The nanobody covers a surface of an ArsR family transcriptional regulator where helices meet strands and loops, and where prolines and aromatic side chains lie among polar ones.

Target sequence: MNQAHAAEVFRALSVPNRMHILMLLKAKGPLPVKTIAETLELTSPAVSQHLKVLRQAGLVQAERQGYFVPYAVDDHALSDCCGMLVHMCAHPGHHGKTSECACKTEAERLFHRRERLLSELHRIETELEAFREQGE

Starting nanobody: QVQLVESGGGLVQAGGSLRLSCAASGITSSIYDMGWYRQAPGKERELVAGIYVFVGITYYADSVKGRFTISRDNAKNTVYLQMNSLKPEDTAVYYCAAKSYSGGFSQYWGQGTQVTVSS

A model of the two together, with the target as the first chain:
Amino acid sequence: MNQAHAAEVFRALSVPNRMHILMLLKAKGPLPVKTIAETLELTSPAVSQHLKVLRQAGLVQAERQGYFVPYAVDDHALSDCCGMLVHMCAHPGHHGKTSECACKTEAERLFHRRERLLSELHRIETELEAFREQGE
Amino acid sequence: QVQLVESGGGLVQAGGSLRLSCAASGITSSIYDMGWYRQAPGKERELVAGIYVFVGITYYADSVKGRFTISRDNAKNTVYLQMNSLKPEDTAVYYCAAKSYSGGFSQYWGQGTQVTVSS
Repeated sequence: MNQAHAAEVFRALSVPNRMHILMLLKAKGPLPVKTIAETLELTSPAVSQHLKVLRQAGLVQAERQGYFVPYAVDDHALSDCCGMLVHMCAHPGHHGKTSECACKTEAERLFHRRERLLSELHRIETELEAFREQGE
Repeated sequence: QVQLVESGGGLVQAGGSLRLSCAASGITSSIYDMGWYRQAPGKERELVAGIYVFVGITYYADSVKGRFTISRDNAKNTVYLQMNSLKPEDTAVYYCAAKSYSGGFSQYWGQGTQVTVSS
């Protein structure tokens, strides 16, 4: 994620009602404008404007499903934004301690990545072994 | 993927009632909305009623408001449509639908159940 895109995401998140919309969608799944508006006690035009900003920033997706257009959080985009903040907190140019950012050390990241890859490899090998047994 | 099985359709006289059921099975954890649509001969499929699973908010087409009630049994992934004060214009094939989101939007349909309201 480049810095210009990150700035757009942070600008989109700078308004409390947009944060509330994202939190609702994260917790309750995809919802159309009317349902979001009723739940958060906002007008439908206000919610629609907020969703437009969030969609332009890539934080929500929408797809027409017949009569309704539900909006959902893009979890990948949120994860990328979070990763950017963690990277900024861990930048080596800082003098003091990390300010309770809870950033993982590189070694911890590598250990976790290794564990995930080993789990995926095991799953793939199990699936391949199952194919061999079926083919016999 | 999600499978939907409808039941409860049939023939009924005007003013009567029917209760439709739709049971969802398969990978149901990403279902966020379930509902009913109907299609009369020569017409487009139209919304009848729906429920947003996690918020519990129901919504209805204007033509059925006050006569039809949608409800859900959370434990069984089953939705019900109670249809009261039925009219001949309610005659249609009724389809259960489920909407799912898991990195992308998907919509699943049942096979449909015929509801016929005689005058």

Structures and outcomes alike are computed, not measured, with each edit judged from a predicted complex. Residues are numbered sequentially along each chain, not by an antibody scheme. Every trial edits the working design, the best nanobody so far.

## Trial 1

What does K99L do in CDR3?

Prediction: K99L is expected to hurt and is dropped. The binder's K99 lies against target Q65, and leucine cannot be placed reliably. A shorter, branched, nonpolar side chain may be a poor partner for that glutamine.

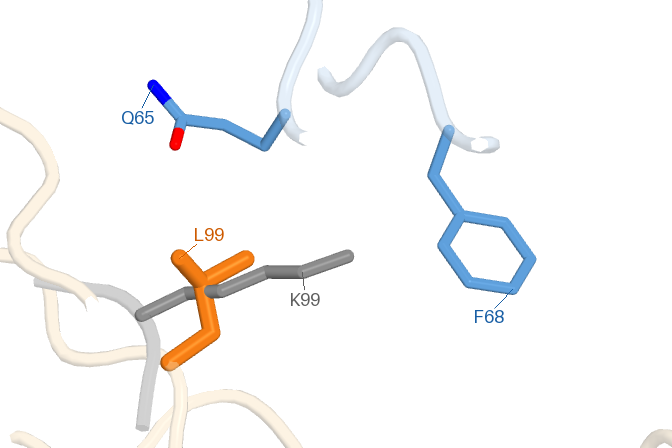
K99L, with the old side chain gray, the new one orange, and target Q65 and F68 blue. Throughout, dashed lines are the polar contacts of just the one model drawn; only those that persist from model to model count as bonds in the text.

## Trial 2

How does CDR2 respond to Y52K+G56D?

Prediction: Y52K+G56D gives a poorer predicted binder. Binder Y52 rests on target L31 and P32, while G56 has no regular partner. The variant's pose is uncertain. A charge facing this nonpolar patch could be responsible, as could the loss of glycine's flexibility.

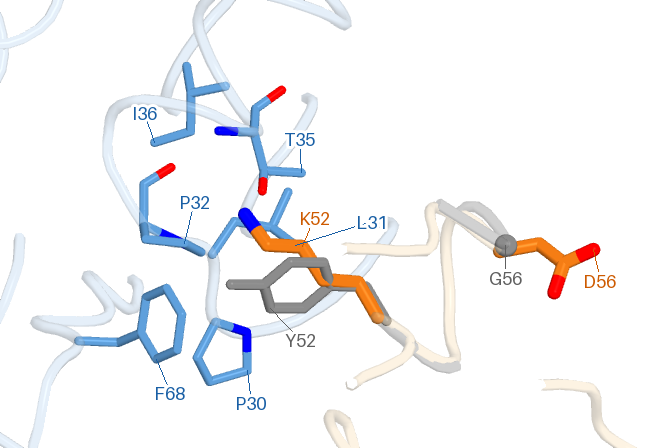
Y52K+G56D laid onto the earlier pose, near target L31, P32, T35 and F68.

## Trial 3

What follows from placing two aspartates in CDR2, Y52D+F54D?

Prediction: With Y52D+F54D the modelled interaction gets weaker, so the starting design stays. The original rings meet target L31 and P32 (from Y52) and K28 (from F54). Aspartate might seem a natural partner for that lysine, but no dependable pose emerges to support a salt bridge. Lost nonpolar packing is a plausible cause.

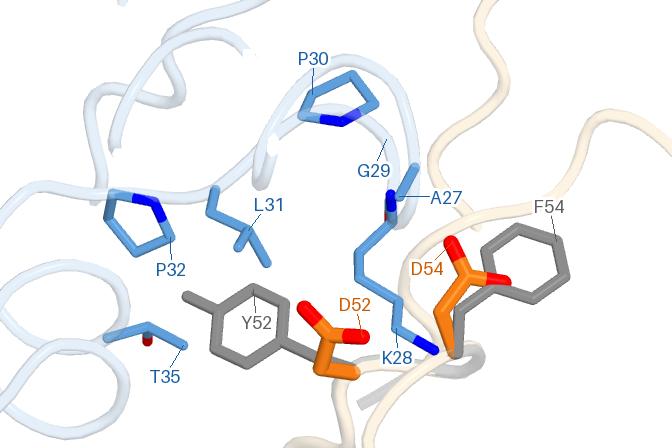
Y52D+F54D on the earlier pose, beside target K28, L31 and P32.

## Trial 4

What happens when Y52F removes a hydroxyl from CDR2?

Prediction: Y52F is expected to enhance affinity and is carried forward. The ring keeps target L31 and P32 and adds T35 and F68. Elsewhere, framework Y37 meets target Y67, framework L47 makes a backbone hydrogen bond to it, and binder K99 reaches target F68. A wholly nonpolar ring probably settles better into this patch.

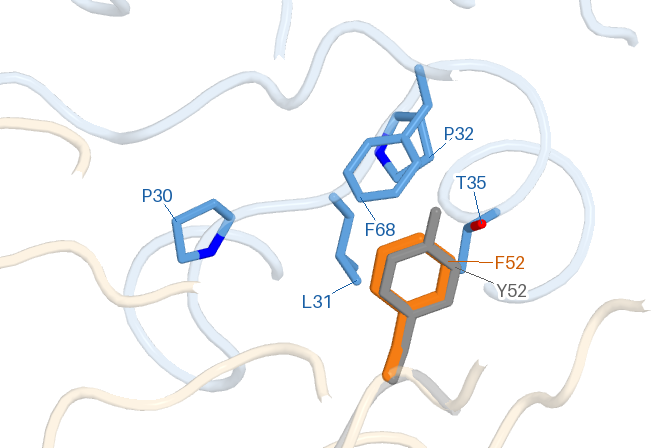
Y52F with the old binder laid onto the new pose, among target L31, P32, T35 and F68.

## Trial 5

How does the same exchange fare in CDR1, as Y32F?

Prediction: The modelled interface improves with Y32F, which joins the working design. Both rings sit against target P30 and P70, so the contacts do not explain the gain. Aromatic rings pack well on proline, and the hydroxyl may simply be costly to bury.

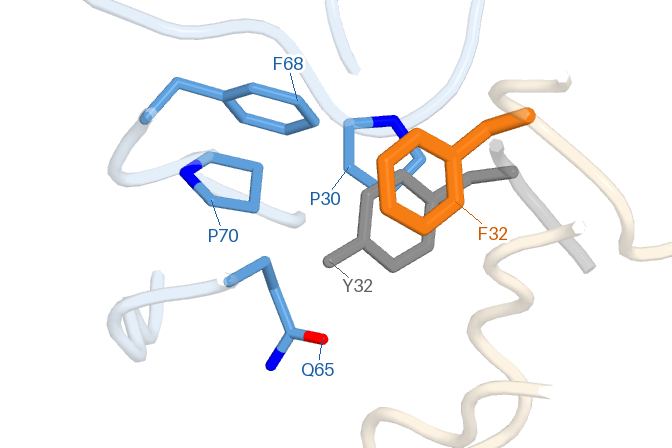
Y32F beside target P30, Q65, F68 and P70.

## Trial 6

What is the effect of I27L+F52V, in CDR1 and CDR2?

Prediction: I27L+F52V is expected to reduce affinity sharply and is set aside. Binder I27 has no consistent target contact, whereas F52 touches target L31, P32 and F68. The new pose is unresolved. Valine may be too small to span the patch, though I27L could also contribute.

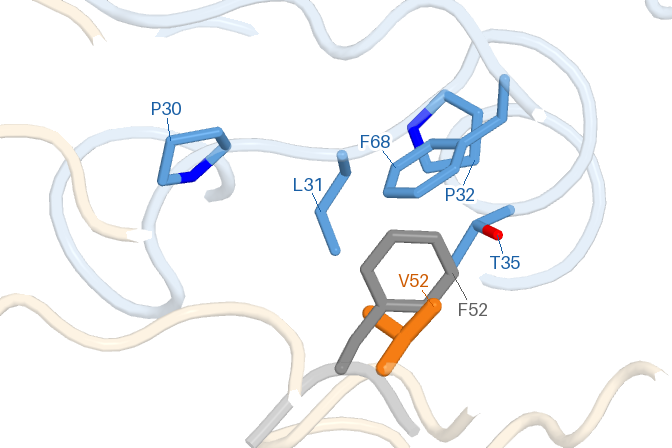
F52V among target L31, P32, T35 and F68.

## Trial 7

What if two tyrosines change together, in Y59F+Y101R?

Prediction: Y59F+Y101R makes a far poorer predicted binder, with no trustworthy placement. In the working design, Y59 of CDR2 leans on target F68. Y101 of CDR3 lies against target P30, Q61 and A72, and hydrogen bonds to Q61 and the backbone of V73. Arginine probably cannot reproduce that combination, but the edits are not tested separately.

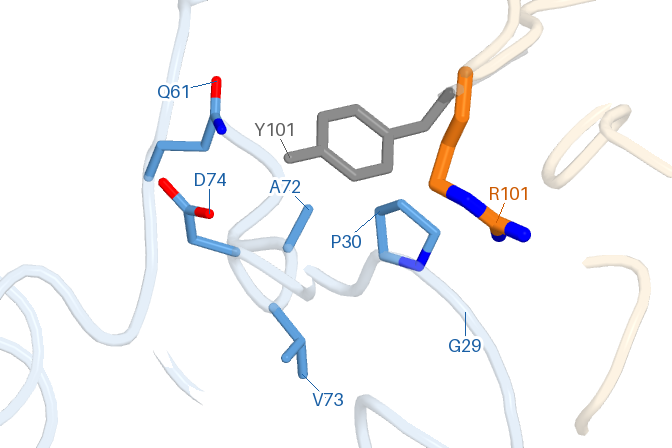
Y101R on the earlier pose, near target P30, Q61, A72 and V73.

## Trial 8

What comes of replacing two isoleucines with I27Q+I57L?

Prediction: Under I27Q+I57L the modelled interface deteriorates badly. Binder I57 in CDR2 touches target T35, while I27 has no lasting partner, and the variant cannot be positioned with confidence. Leucine's different branching may fit less well, or glutamine may disturb CDR1. The contacts cannot decide between these.

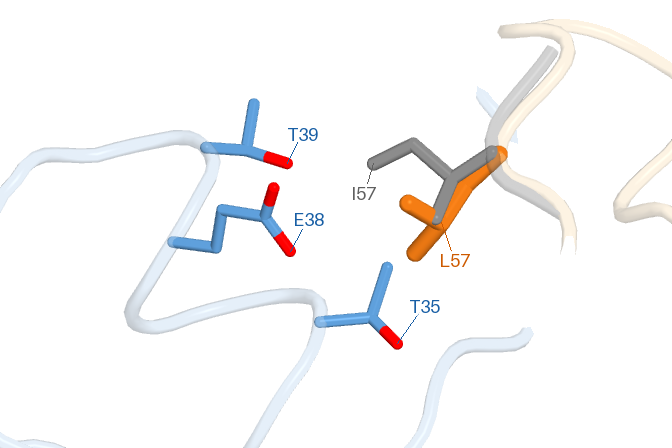
I57L on the earlier pose, next to target T35, E38 and T39.

## Trial 9

How does K99Y, an aromatic ring in CDR3, affect the design?

Prediction: K99Y is expected to hurt greatly, and the working design is unchanged. The lysine now contacts both Q65 and F68 of the target, while the tyrosine's position is uncertain. The ring may be too bulky in these surroundings, or the positive charge may be missed.

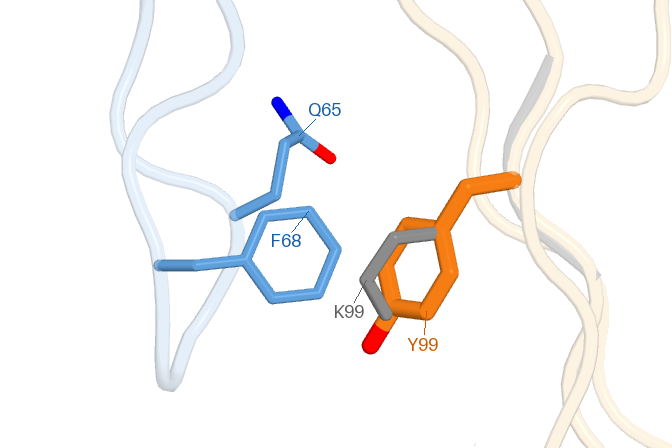
K99Y on the earlier pose, beside target Q65 and F68.

## Trial 10

What does S102L+Q107H do further along CDR3?

Prediction: S102L+Q107H makes the modelled interaction much weaker and leaves the pose in doubt. Binder S102 has no stable target contact, and Q107 only grazes target Q65. Such sparse contacts do not explain the loss, which might reflect a change in loop shape.

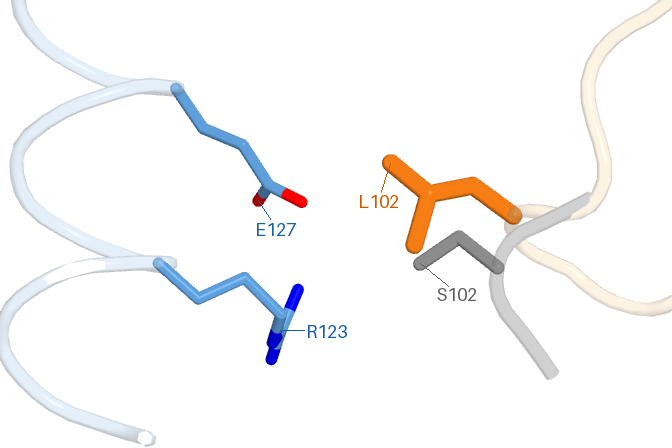
S102L on the earlier pose, with target R123 and E127.

## Trial 11

What results from D33Q, a longer, neutral side chain in CDR1?

Prediction: D33Q is expected to reduce affinity substantially and is discarded. Binder D33 sits against target F68, but glutamine merely brushes F68 and Q65. Binder Y37 and L47 lose their links to target Y67, and K99 loses target F68. The extra length may push this target loop out of place.

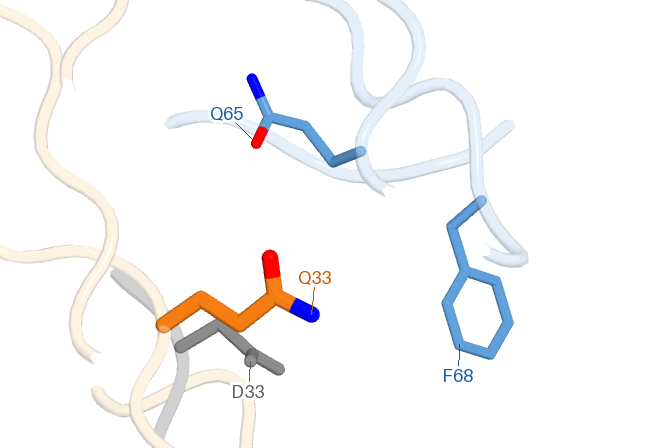
D33Q next to target Q65 and F68.

## Trial 12

How does F32Y+S106R, spanning CDR1 and CDR3, compare?

Prediction: F32Y+S106R is a much poorer predicted binder, without a settled pose. F32Y restores the hydroxyl beside target P30 and P70, undoing the gain of trial 5. Binder S106 has no regular target contact, but the size of the loss suggests that a bulky, charged arginine there adds its own cost.

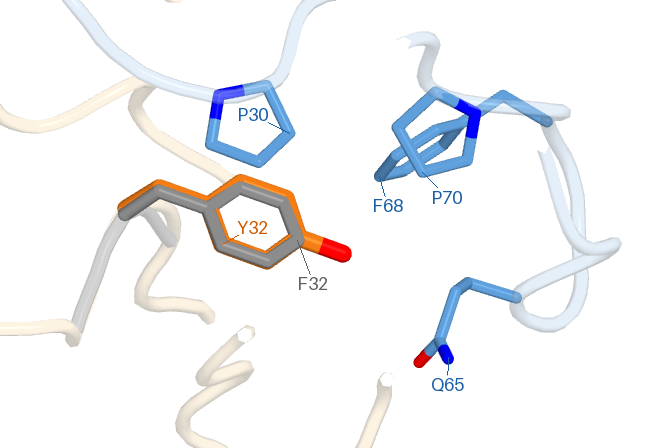
F32Y beside target P30, Q65, F68 and P70.

## Trial 13

What happens when positions 33 and 99 change together, as D33N+K99Y?

Prediction: D33N+K99Y is expected to help, and both edits are kept. As with the residues they replace, N33 touches target F68, and Y99 touches target Q65 and F68. Binder F32 gains target F68, Q107 hydrogen bonds to target Q65, and the backbone hydrogen bond to target Y67 passes from framework L47 to R45. Binder Y59 loses target F68.

K99Y alone is strongly unfavorable in this same working design, so its effect depends on position 33. Perhaps D33 and K99 balance each other's charge, and replacing just one, as in trials 1, 9 and 11, leaves the other unpaired. D33N is not tried alone.

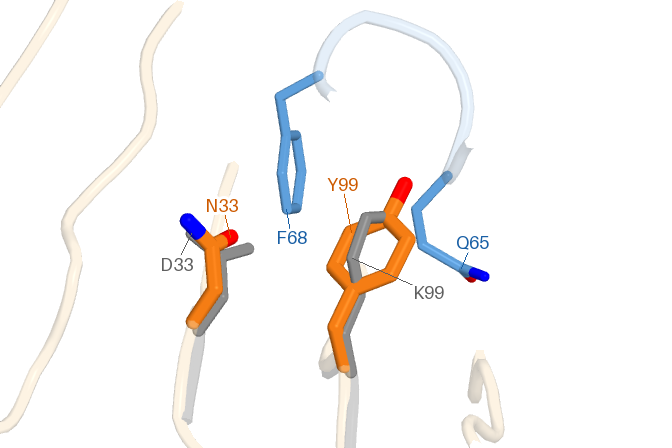
D33N+K99Y with target Q65 and F68.

## Trial 14

What does N33K+I57Q do across CDR1 and CDR2?

Prediction: The modelled interface deteriorates severely with N33K+I57Q, which is not adopted. Binder N33 contacts target F68, I57 contacts target T35, and neither replacement is placed reliably. Lysine may be too long, as glutamine seems to be at position 33, though losing isoleucine's nonpolar packing could matter too.

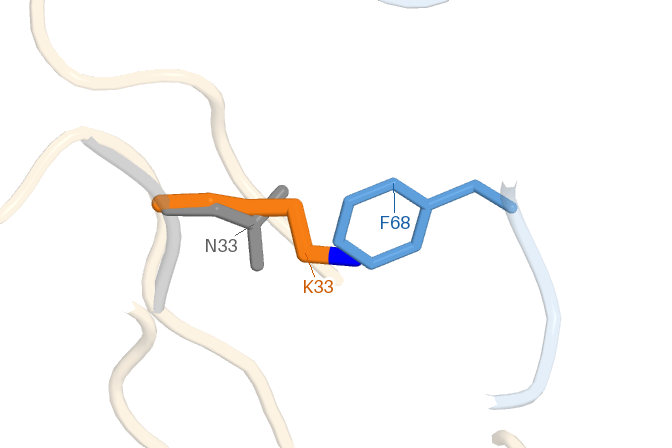
N33K on the earlier pose, beside target F68.

## Trial 15

How does the design respond to S29G+F54Q, in CDR1 and CDR2?

Prediction: S29G+F54Q is a better predicted binder and becomes the working design. Binder position 29 has no persistent target contact before or after. Q54 lies along target K28 as F54 does, and binder I57 gains target E38. Glutamine may suit the lysine's polar surroundings, or glycine may relax CDR1, but neither edit can be credited alone.

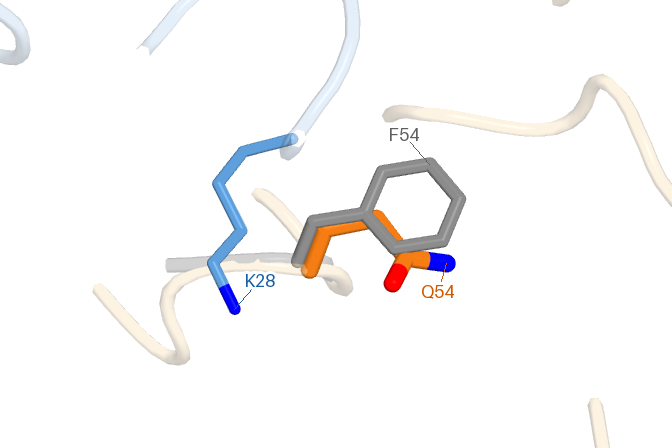
F54Q with the old binder laid onto the new pose, beside target K28.

## Trial 16

What is the effect of a small amide in CDR2, F52N?

Prediction: With F52N the modelled interaction gets far weaker, so F52 stays. Packing against target L31, P32, T35 and F68 gives way to a hydrogen bond with the backbone of target P30. Binder R45 loses its bond to target Y67, I57 loses target E38, and F105 trades target Q65 for Q61. The new hydrogen bond apparently cannot make up for the ring.

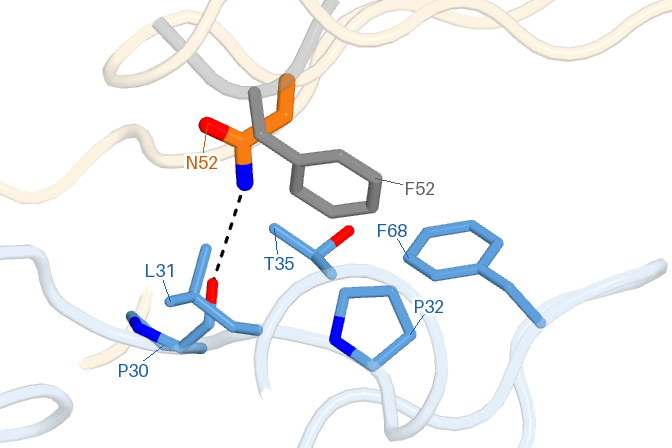
F52N among target P30, L31, P32, T35 and F68.

## What the predictions favor

The best design comes from trial 15. It carries S29G+Y32F+D33N+Y52F+F54Q+K99Y and is a far better predicted binder than the start, with a confidently modelled interface.

Final nanobody: QVQLVESGGGLVQAGGSLRLSCAASGITGSIFNMGWYRQAPGKERELVAGIFVQVGITYYADSVKGRFTISRDNAKNTVYLQMNSLKPEDTAVYYCAAYSYSGGFSQYWGQGTQVTVSS

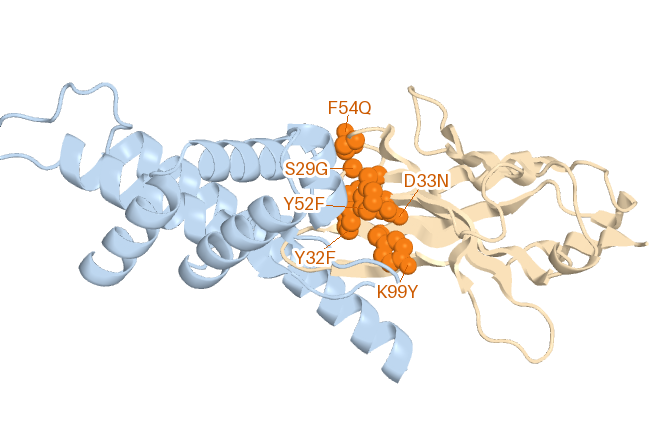
The final complex, with the target pale blue, the binder pale orange, and side chains that differ from the start as orange spheres.

The predictions favor aromatic rings over the target's loops. Phenylalanine is preferred to tyrosine at binder position 52, against target L31, P32, T35 and F68, and at position 32, against target P30, F68 and P70. Binder Y101 combines packing with hydrogen bonds to target Q61 and V73. Binder F105, never edited, covers a broad area including target P30, P70 and A72.

Near target Q65 and F68, binder positions 33 and 99 are best chosen together, with compact, neutral asparagine accompanying tyrosine. Around this core, binder Q54 and V55 meet target K28, I57 meets target T35 and E38, Q107 bonds to target Q65, and framework Y37, R45 and L47 hold target Y67.

The predictions argue against small or charged residues at binder position 52, long ones at 33, and changing only one member of the original D33 and K99 pair. Variants that replace Y101 or I57 also fare poorly, though that evidence comes only from paired edits.